# Editing a minibinder against the CSF-1 receptor

The target was an Ig-like C2-type domain of the human macrophage colony-stimulating factor 1 (CSF-1) receptor.

Target sequence: PVIEPSVPELVVKPGATVTLRCVGNGSVEWDGPPSPHWTLYSDGSSSILSTNNATFQNTGTYRCTEPGDPLGGSAAIHLYVKDP

Starting minibinder, 67 residues: SSSYYSLIYRDGKSYLRDANGVEKEMDFEMELNKDGTITINYVDKDGKPQSTEDLTKAIEAIAELDQ

Modelled complex:
Amino acid sequence: PVIEPSVPELVVKPGATVTLRCVGNGSVEWDGPPSPHWTLYSDGSSSILSTNNATFQNTGTYRCTEPGDPLGGSAAIHLYVKDP
Amino acid sequence: SSSYYSLIYRDGKSYLRDANGVEKEMDFEMELNKDGTITINYVDKDGKPQSTEDLTKAIEAIAELDQ
């Protein structure tokens, strides 16, 4: 699968809007730390994690996988929300 | 605590997910806009329809309905 933004790490200020998009050939899933105020929108081969108020609790590694594809890989992005 | 809730849209259905990953189907709508933003349409605790792109506000309001 492919993550947008296509970077290994995304650094944001507190209160920022963060949108993580994953697109695969088949169904995709997001896995990440239990953190508040995400919305998850999944439609076919894409899944979107979004928040418009990032906090330090959202800091962590978010992994997207293709669970229905035995040859499918994974992609990951680390979100770091700066201290105020 | 509402600080650990998320809103989930999957296969045409909407869910409130708690900190343990337990999903409860709820009667709110999520729309993906062309600019990449998400609009949440819900009915608040007073029975008034609301529409917002403030995802934090929507999560807190919908979690309050579950109480």
């Amino acid at each position: 699968p492919v993550i947008e933004p296509s970077v290994p790490e995304l650094v944001v200020k507190p209160g920022a809007t963060v949108t993580l998009r994953c697109v695969g050939n088949g169904s995709v899933e997001w896995d990440g730390p239990p953190s508040p105020h995400w919305t998850l929108y999944s439609d076919g081969s894409s899944s979107i994690l979004s928040t418009n108020n990032a906090t330090f609790q959202n800091t962590g590694t978010y992994r997207c996988t293709e669970p229905g594809d035995p040859l499918g890989g994974s992609a990951a992005i680390h979100l770091y929300v700066k201290d105020p | 605590s509402s600080s650990y809730y998320s809103l989930i849209y999957r296969d045409g259905k909407s869910y409130l997910r708690d900190a343990n990953g337990v999903e409860k189907e709820m009667d709110f709508e999520m729309e993906l806009n062309k600019d990449g933003t998400i609009t949440i349409n819900y009915v608040d605790k007073d029975g008034k329809p609301q529409s917002t792109e403030d995802l934090t506000k929507a999560i807190e309001a919908i979690a309050e309905l579950d109480q």

The site centred on the target's T39–S42 strand, with the loop before it and the nearby I48–N52 stretch. The binder's first strand paired with that target strand through backbone hydrogen bonds, while its fourth strand and helix added side-chain contacts. All structures and binding effects described here were computed, and none was measured.

Each trial edited the baseline, the best design up to that point. Residues belong to the binder unless marked as the target's.

## Trial 1: Y9→F

Y9→F left predicted affinity about the same and was not kept. Either ring lay against target Y41, and the first strand's backbone still bonded to target L40 and S42. Elsewhere, R10 gained contact with target S42, while Y5 lost its backbone bond to target H37. The tyrosine hydroxyl appeared dispensable.

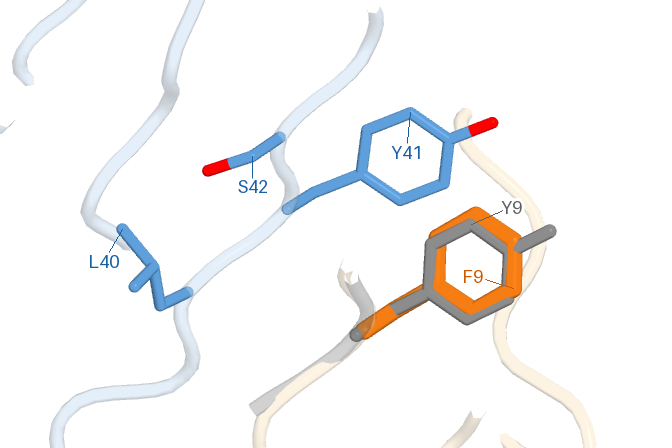
Y9→F, with the old side chain gray, the new one orange, and target L40, Y41 and S42 blue. The close-ups each come from a single predicted structure, whose polar contacts are dashed; the text follows the consensus of the predictions, so the two can differ.

## Trial 2: L32→W

L32→W gave a predicted loss, so leucine stayed. From the fourth strand, it had nestled against target Y41 and I48. The variant could not be placed reliably, but tryptophan may have been too bulky for this hydrophobic patch.

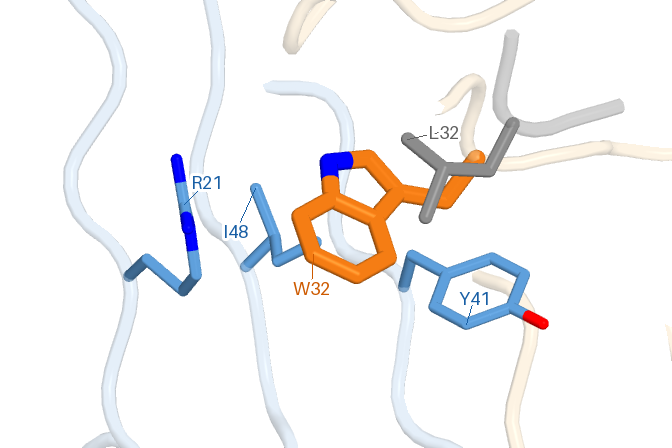
L32→W beside target R21, Y41 and I48.

## Trial 3: E53→Y

With E53→Y, predicted affinity was lower, and the baseline stood. This loop residue had made a backbone hydrogen bond to target N52, which tyrosine could in principle also make. The variant's placement was uncertain, and the contacts did not explain the loss.

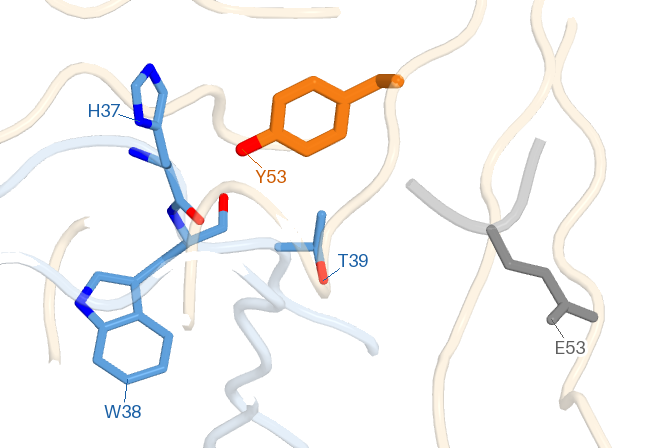
E53→Y overlaid on the earlier design's pose, with target H37, W38 and T39.

## Trial 4: M30→Y

M30→Y was predicted to destabilize the complex and was dropped. The fourth-strand methionine had rested on target T39 and Y41. A flexible chain may have fitted there better than a rigid ring, although no dependable model of the variant showed this.

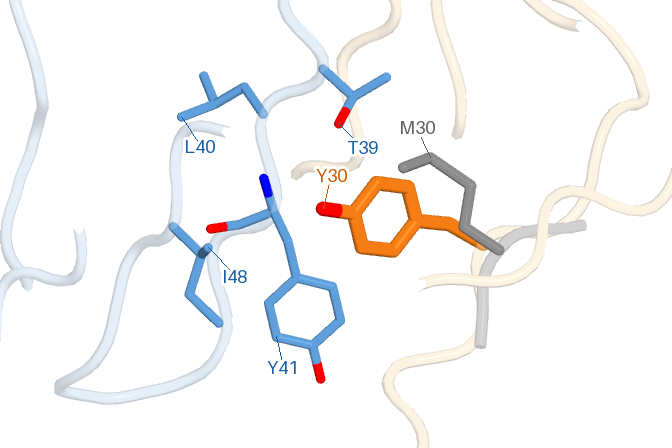
M30→Y near target T39, L40, Y41 and I48.

## Trial 5: Y9→I

Y9→I lowered predicted affinity and was set aside. Its binding geometry was unresolved. Since phenylalanine had been tolerated here, target Y41 seemed to favor an aromatic neighbour over a branched aliphatic one.

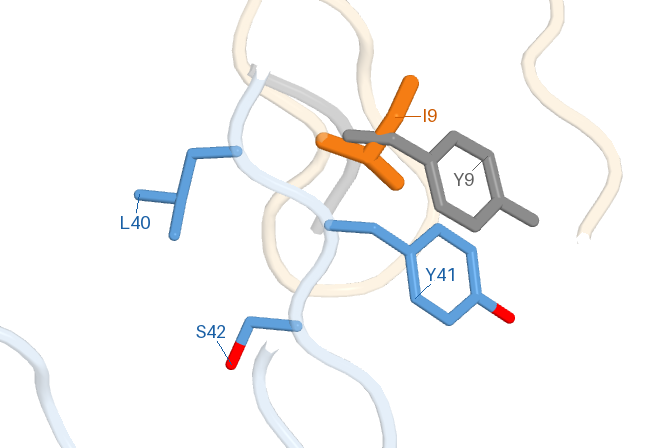
Y9→I beside target L40, Y41 and S42.

## Trial 6: L7→F, Y9→S and L32→S

Together, L7→F, Y9→S and L32→S caused a large predicted loss, and none was kept. The original side chains had covered target T39, Y41 and I48. The small, polar serines probably removed packing around target Y41, but without a trustworthy structure or separate tests, no single edit could be blamed.

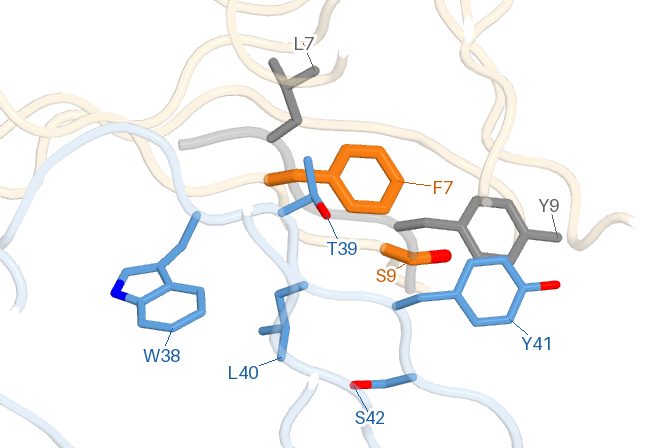
L7→F and Y9→S overlaid on the earlier design's pose, along target W38–S42.

## Trial 7: D11→E

D11→E made no appreciable difference to predicted affinity, so aspartate remained. Both acidic residues only grazed target S42 from a loop, which may explain why length mattered little. Y4 gained a hydrogen bond to target Q57, while L55 lost its backbone bond to target N52.

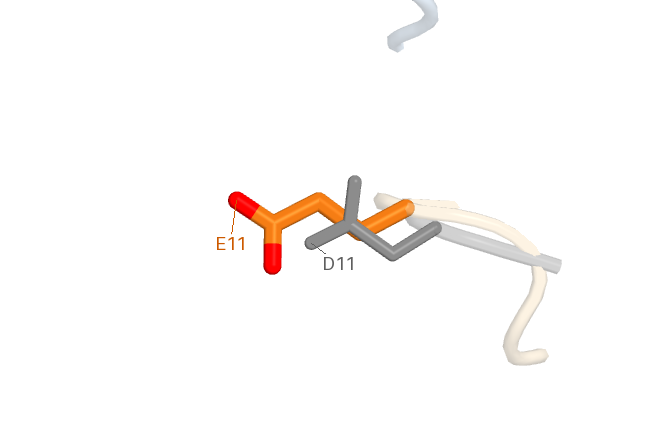
D11→E, with no target residue close enough to draw.

## Trial 8: L55→T

L55→T produced a large predicted gain and became the baseline. At the start of the helix, leucine had contacted target T39, S50, T51 and N52, with a backbone bond to the last. Threonine touched only target T51, and Y4 settled against target Q57. Fewer contacts at this position thus accompanied higher predicted affinity, suggesting that leucine had crowded a polar surface better suited to a compact residue.

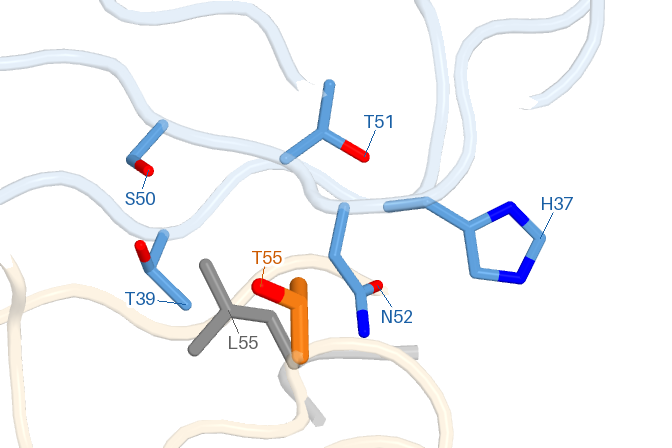
L55→T among target H37, T39, S50, T51 and N52.

## Trial 9: I59→L

Predicted affinity held about level with I59→L, which was not adopted. Both isomers met target H37 from the helix. D11 gained a backbone bond to target S42 but approached the like charge of target D43. Meanwhile Y4, L7 and T55 lost their packing against target Q57, T39 and T51, respectively. These shifts may have offset one another.

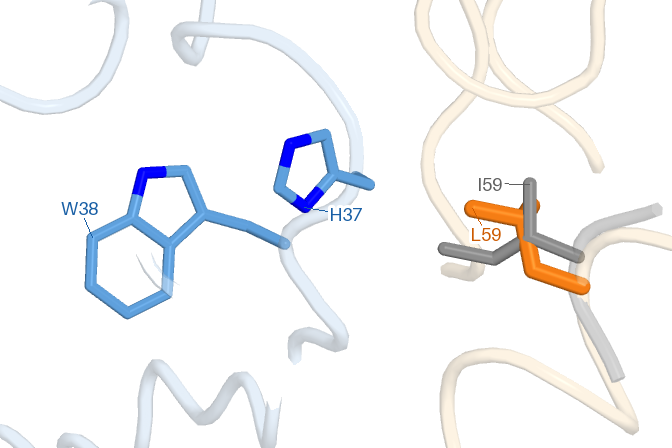
I59→L beside target H37 and W38.

## Trial 10: Y4→D, Y5→F and A19→L

The combination of Y4→D, Y5→F and A19→L was predicted to stabilize the complex, and all three loop edits entered the baseline. Position 4 gave up target Q57 and only brushed target P36, while position 5 kept its backbone bond to target H37. Alanine at 19 had scarcely reached target P34, whereas leucine lay against target P36, a natural match of nonpolar surfaces.

S6 also gained hydrogen bonds to the backbone of target S35 and H37, and D11 paired its backbone with target S42. This trial alone could not apportion the credit.

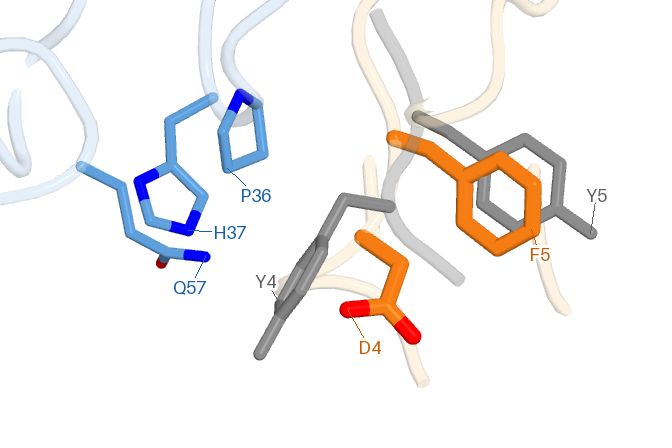
Y5→F and Y4→D near target P36, H37 and Q57.

## Trial 11: T55→Q

T55→Q sharply lowered predicted affinity and was discarded. In the current baseline, threonine touched target T39 and T51. The variant had no reliable placement, but glutamine is also polar and is longer, so size seemed more important here than polarity.

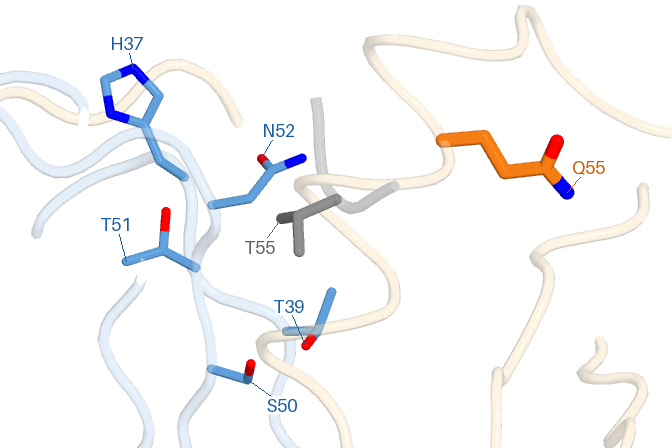
T55→Q overlaid on the earlier design's pose, with target H37, T39 and S50–N52.

## Trial 12: T55→P

T55→P brought a predicted gain and was carried forward. Proline kept contact with target T51 and traded target T39 for target N52. R17 also came against target P34, and M30 against target L40. Proline is compact and often suits the first turn of a helix, so it may have steadied the backbone without crowding the site.

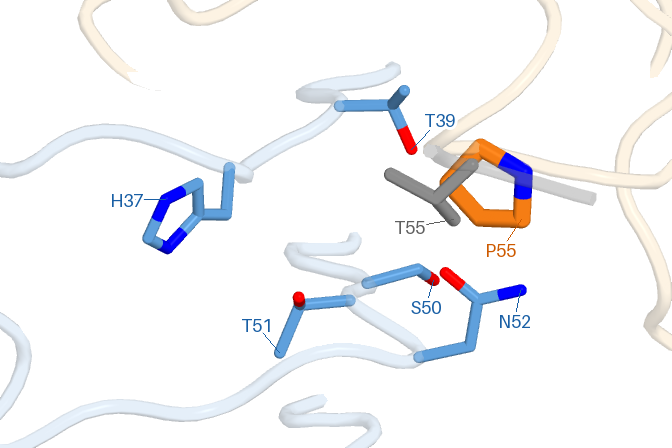
T55→P among target H37, T39, S50, T51 and N52.

## Trial 13: I59→W

I59→W was predicted to destabilize the complex greatly, and isoleucine stayed. It had sat against target H37 and T39. Where the variant would bind was unclear, but the earlier tolerance of leucine suggested room for a medium side chain and too little for an indole ring.

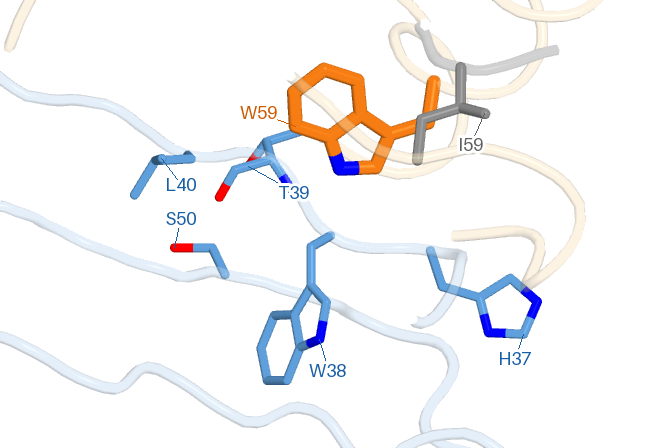
I59→W overlaid on the earlier design's pose, with target H37–L40 and S50.

## Trial 14: L7→M, G36→Q and P55→Y

Predicted affinity was far lower with L7→M, G36→Q and P55→Y, leaving the baseline unchanged. Methionine preserved leucine's contacts. In the fifth strand, glutamine leaned on target R21, replacing glycine's backbone hydrogen bond. Tyrosine spread over target T39 and S50–N52, much as L55 had.

L19 and I38 gained contacts with target S35 and T39, respectively, but D11 lost its bond to target S42, and R17 let go of target P34 and S35. Crowding at 55 would fit the earlier trials, though it was not isolated here.

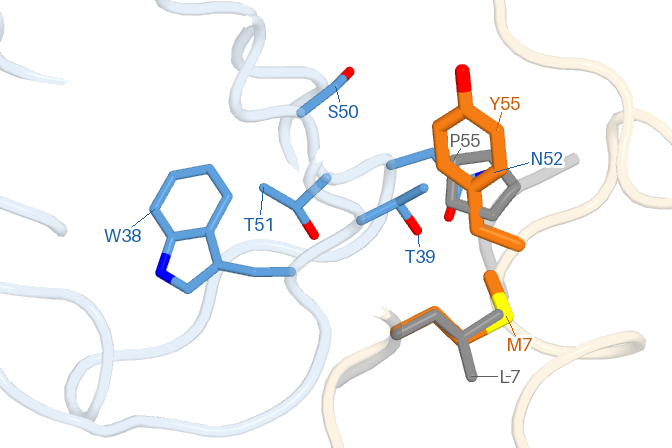
P55→Y and L7→M with target W38, T39 and S50–N52.

## Trial 15: D4→Y, L7→I and M30→I

D4→Y, L7→I and M30→I gave a large predicted loss and were rejected. D4 had been marginal to the interface, whereas L7 and M30 both met target T39, with M30 extending to target L40 and Y41. Isoleucine branches nearer the backbone and may have fitted poorly, but the geometry was uncertain and the effects inseparable.

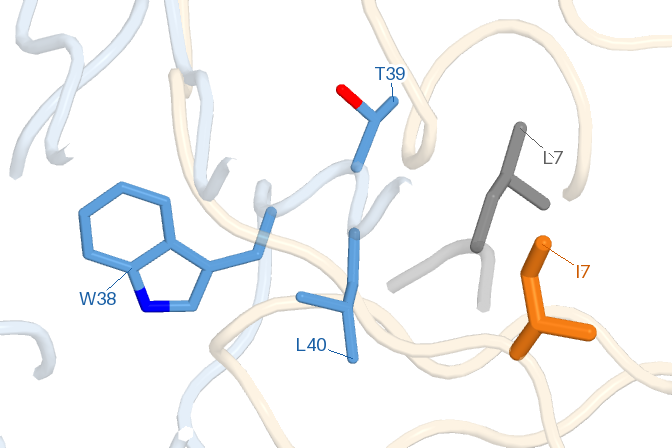
L7→I overlaid on the earlier design's pose, with target W38, T39 and L40.

## Trial 16: L19→A

The reversion L19→A reduced predicted affinity, so leucine was retained. Alanine lost the contact with target P36 and found no lasting replacement. R17 also lost its packing against target P34 and its bond to the backbone of target S35. This isolated one edit from trial 10 and suggested that leucine helped both directly and by supporting R17.

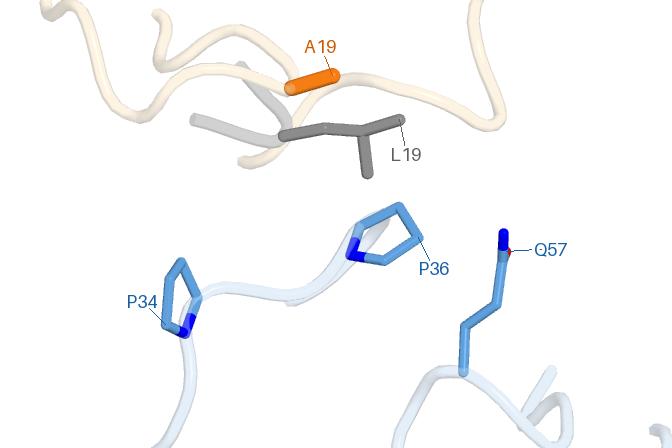
L19→A near target P34, P36 and Q57.

## Trial 17: S3→T

S3→T was predicted to be roughly neutral and was not taken up. Serine, in the N-terminal loop, had made a backbone hydrogen bond to target H37, which threonine merely skimmed. That bond apparently contributed little.

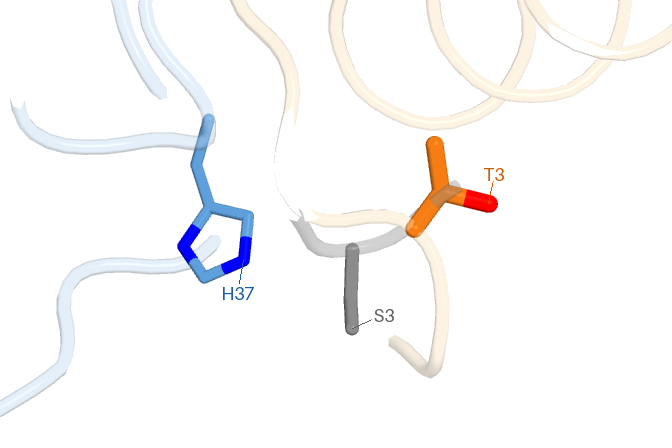
S3→T beside target H37.

## Trial 18: S6→F, I8→M and D54→S

Combining S6→F, I8→M and D54→S led to a large predicted loss, and the baseline held. Position 8 still touched target L40, and position 54 still bonded to target N52. Phenylalanine at 6 kept contact with target W38 but lost serine's hydrogen bonds to the backbone of target S35, H37 and W38.

The links from S3, D11 and R17 to target H37, S42 and P34, respectively, also vanished. The missing hydroxyl at 6 was a plausible cause, though untested alone.

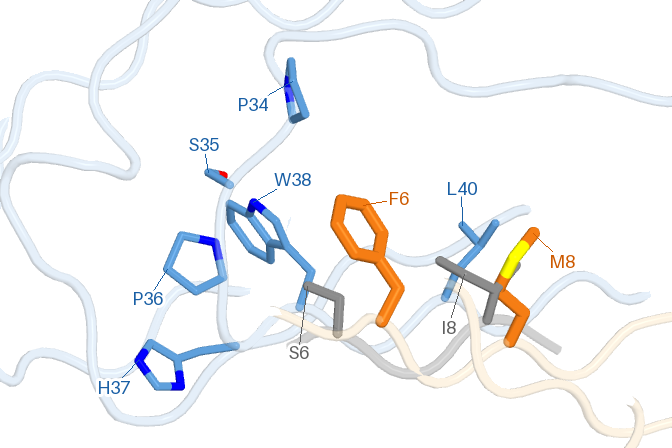
S6→F and I8→M with target P34–W38 and L40.

## Trial 19: S3→L, L7→Q and I59→L

S3→L, L7→Q and I59→L were predicted to destabilize the complex severely and were not kept. No credible binding arrangement emerged. Earlier edits at 3 and 59 had changed little, which cast suspicion on polar glutamine replacing leucine against target T39, without proving it responsible.

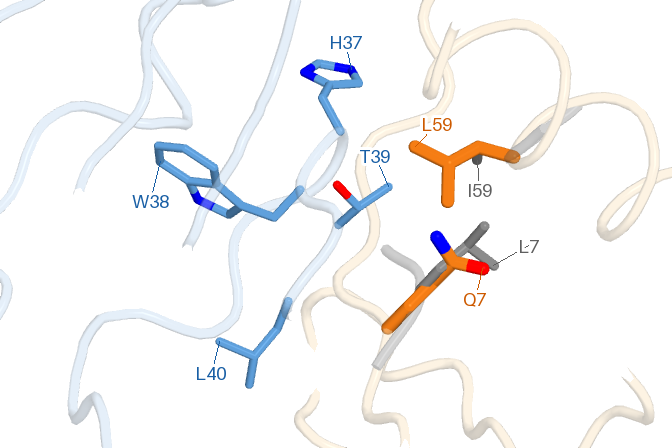
L7→Q and I59→L overlaid on the earlier design's pose, with target H37–L40.

## The resulting design

The best design came from trial 12. It differed from the start by Y4→D, Y5→F, A19→L and L55→P, with far higher predicted affinity and a confidently modelled interface.

Final sequence: SSSDFSLIYRDGKSYLRDLNGVEKEMDFEMELNKDGTITINYVDKDGKPQSTEDPTKAIEAIAELDQ

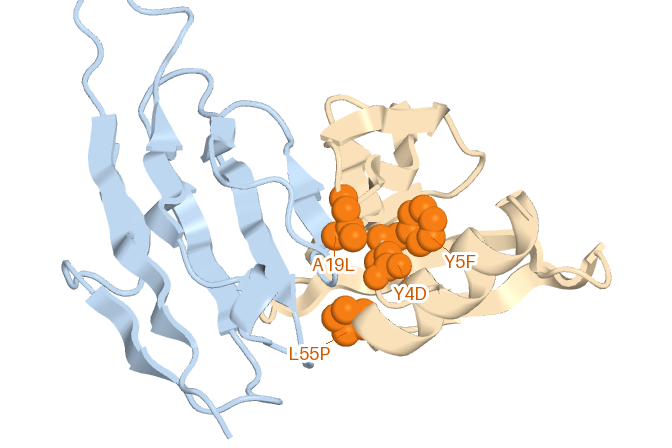
The whole final complex, with the target pale blue, the binder pale orange and side chains that differ from the start as orange spheres.

## What this target wants from a binder

The predictions favored a backbone-paired edge, with binder positions 5, 7, 9 and 11 bonded along target H37–S42. Around it, they favored an aromatic ring at 9 against target Y41 and medium hydrophobic side chains: leucine at 7 and 32, methionine at 30, and isoleucine or leucine at 59. Position 55, beside target T51, did best when compact, with proline ahead of threonine. The target's P34–W38 loop appeared best served by leucine at 19, along with R17 and probably a small hydrogen-bond donor at 6.

The predictions argued against long side chains at 55, large aromatics at 30, 32, 53 or 59, isoleucine at 9 and alanine at 19. They did not consistently reward extra contacts, and seemed instead to favor side chains sized to leave the strand pairing and loop contacts intact.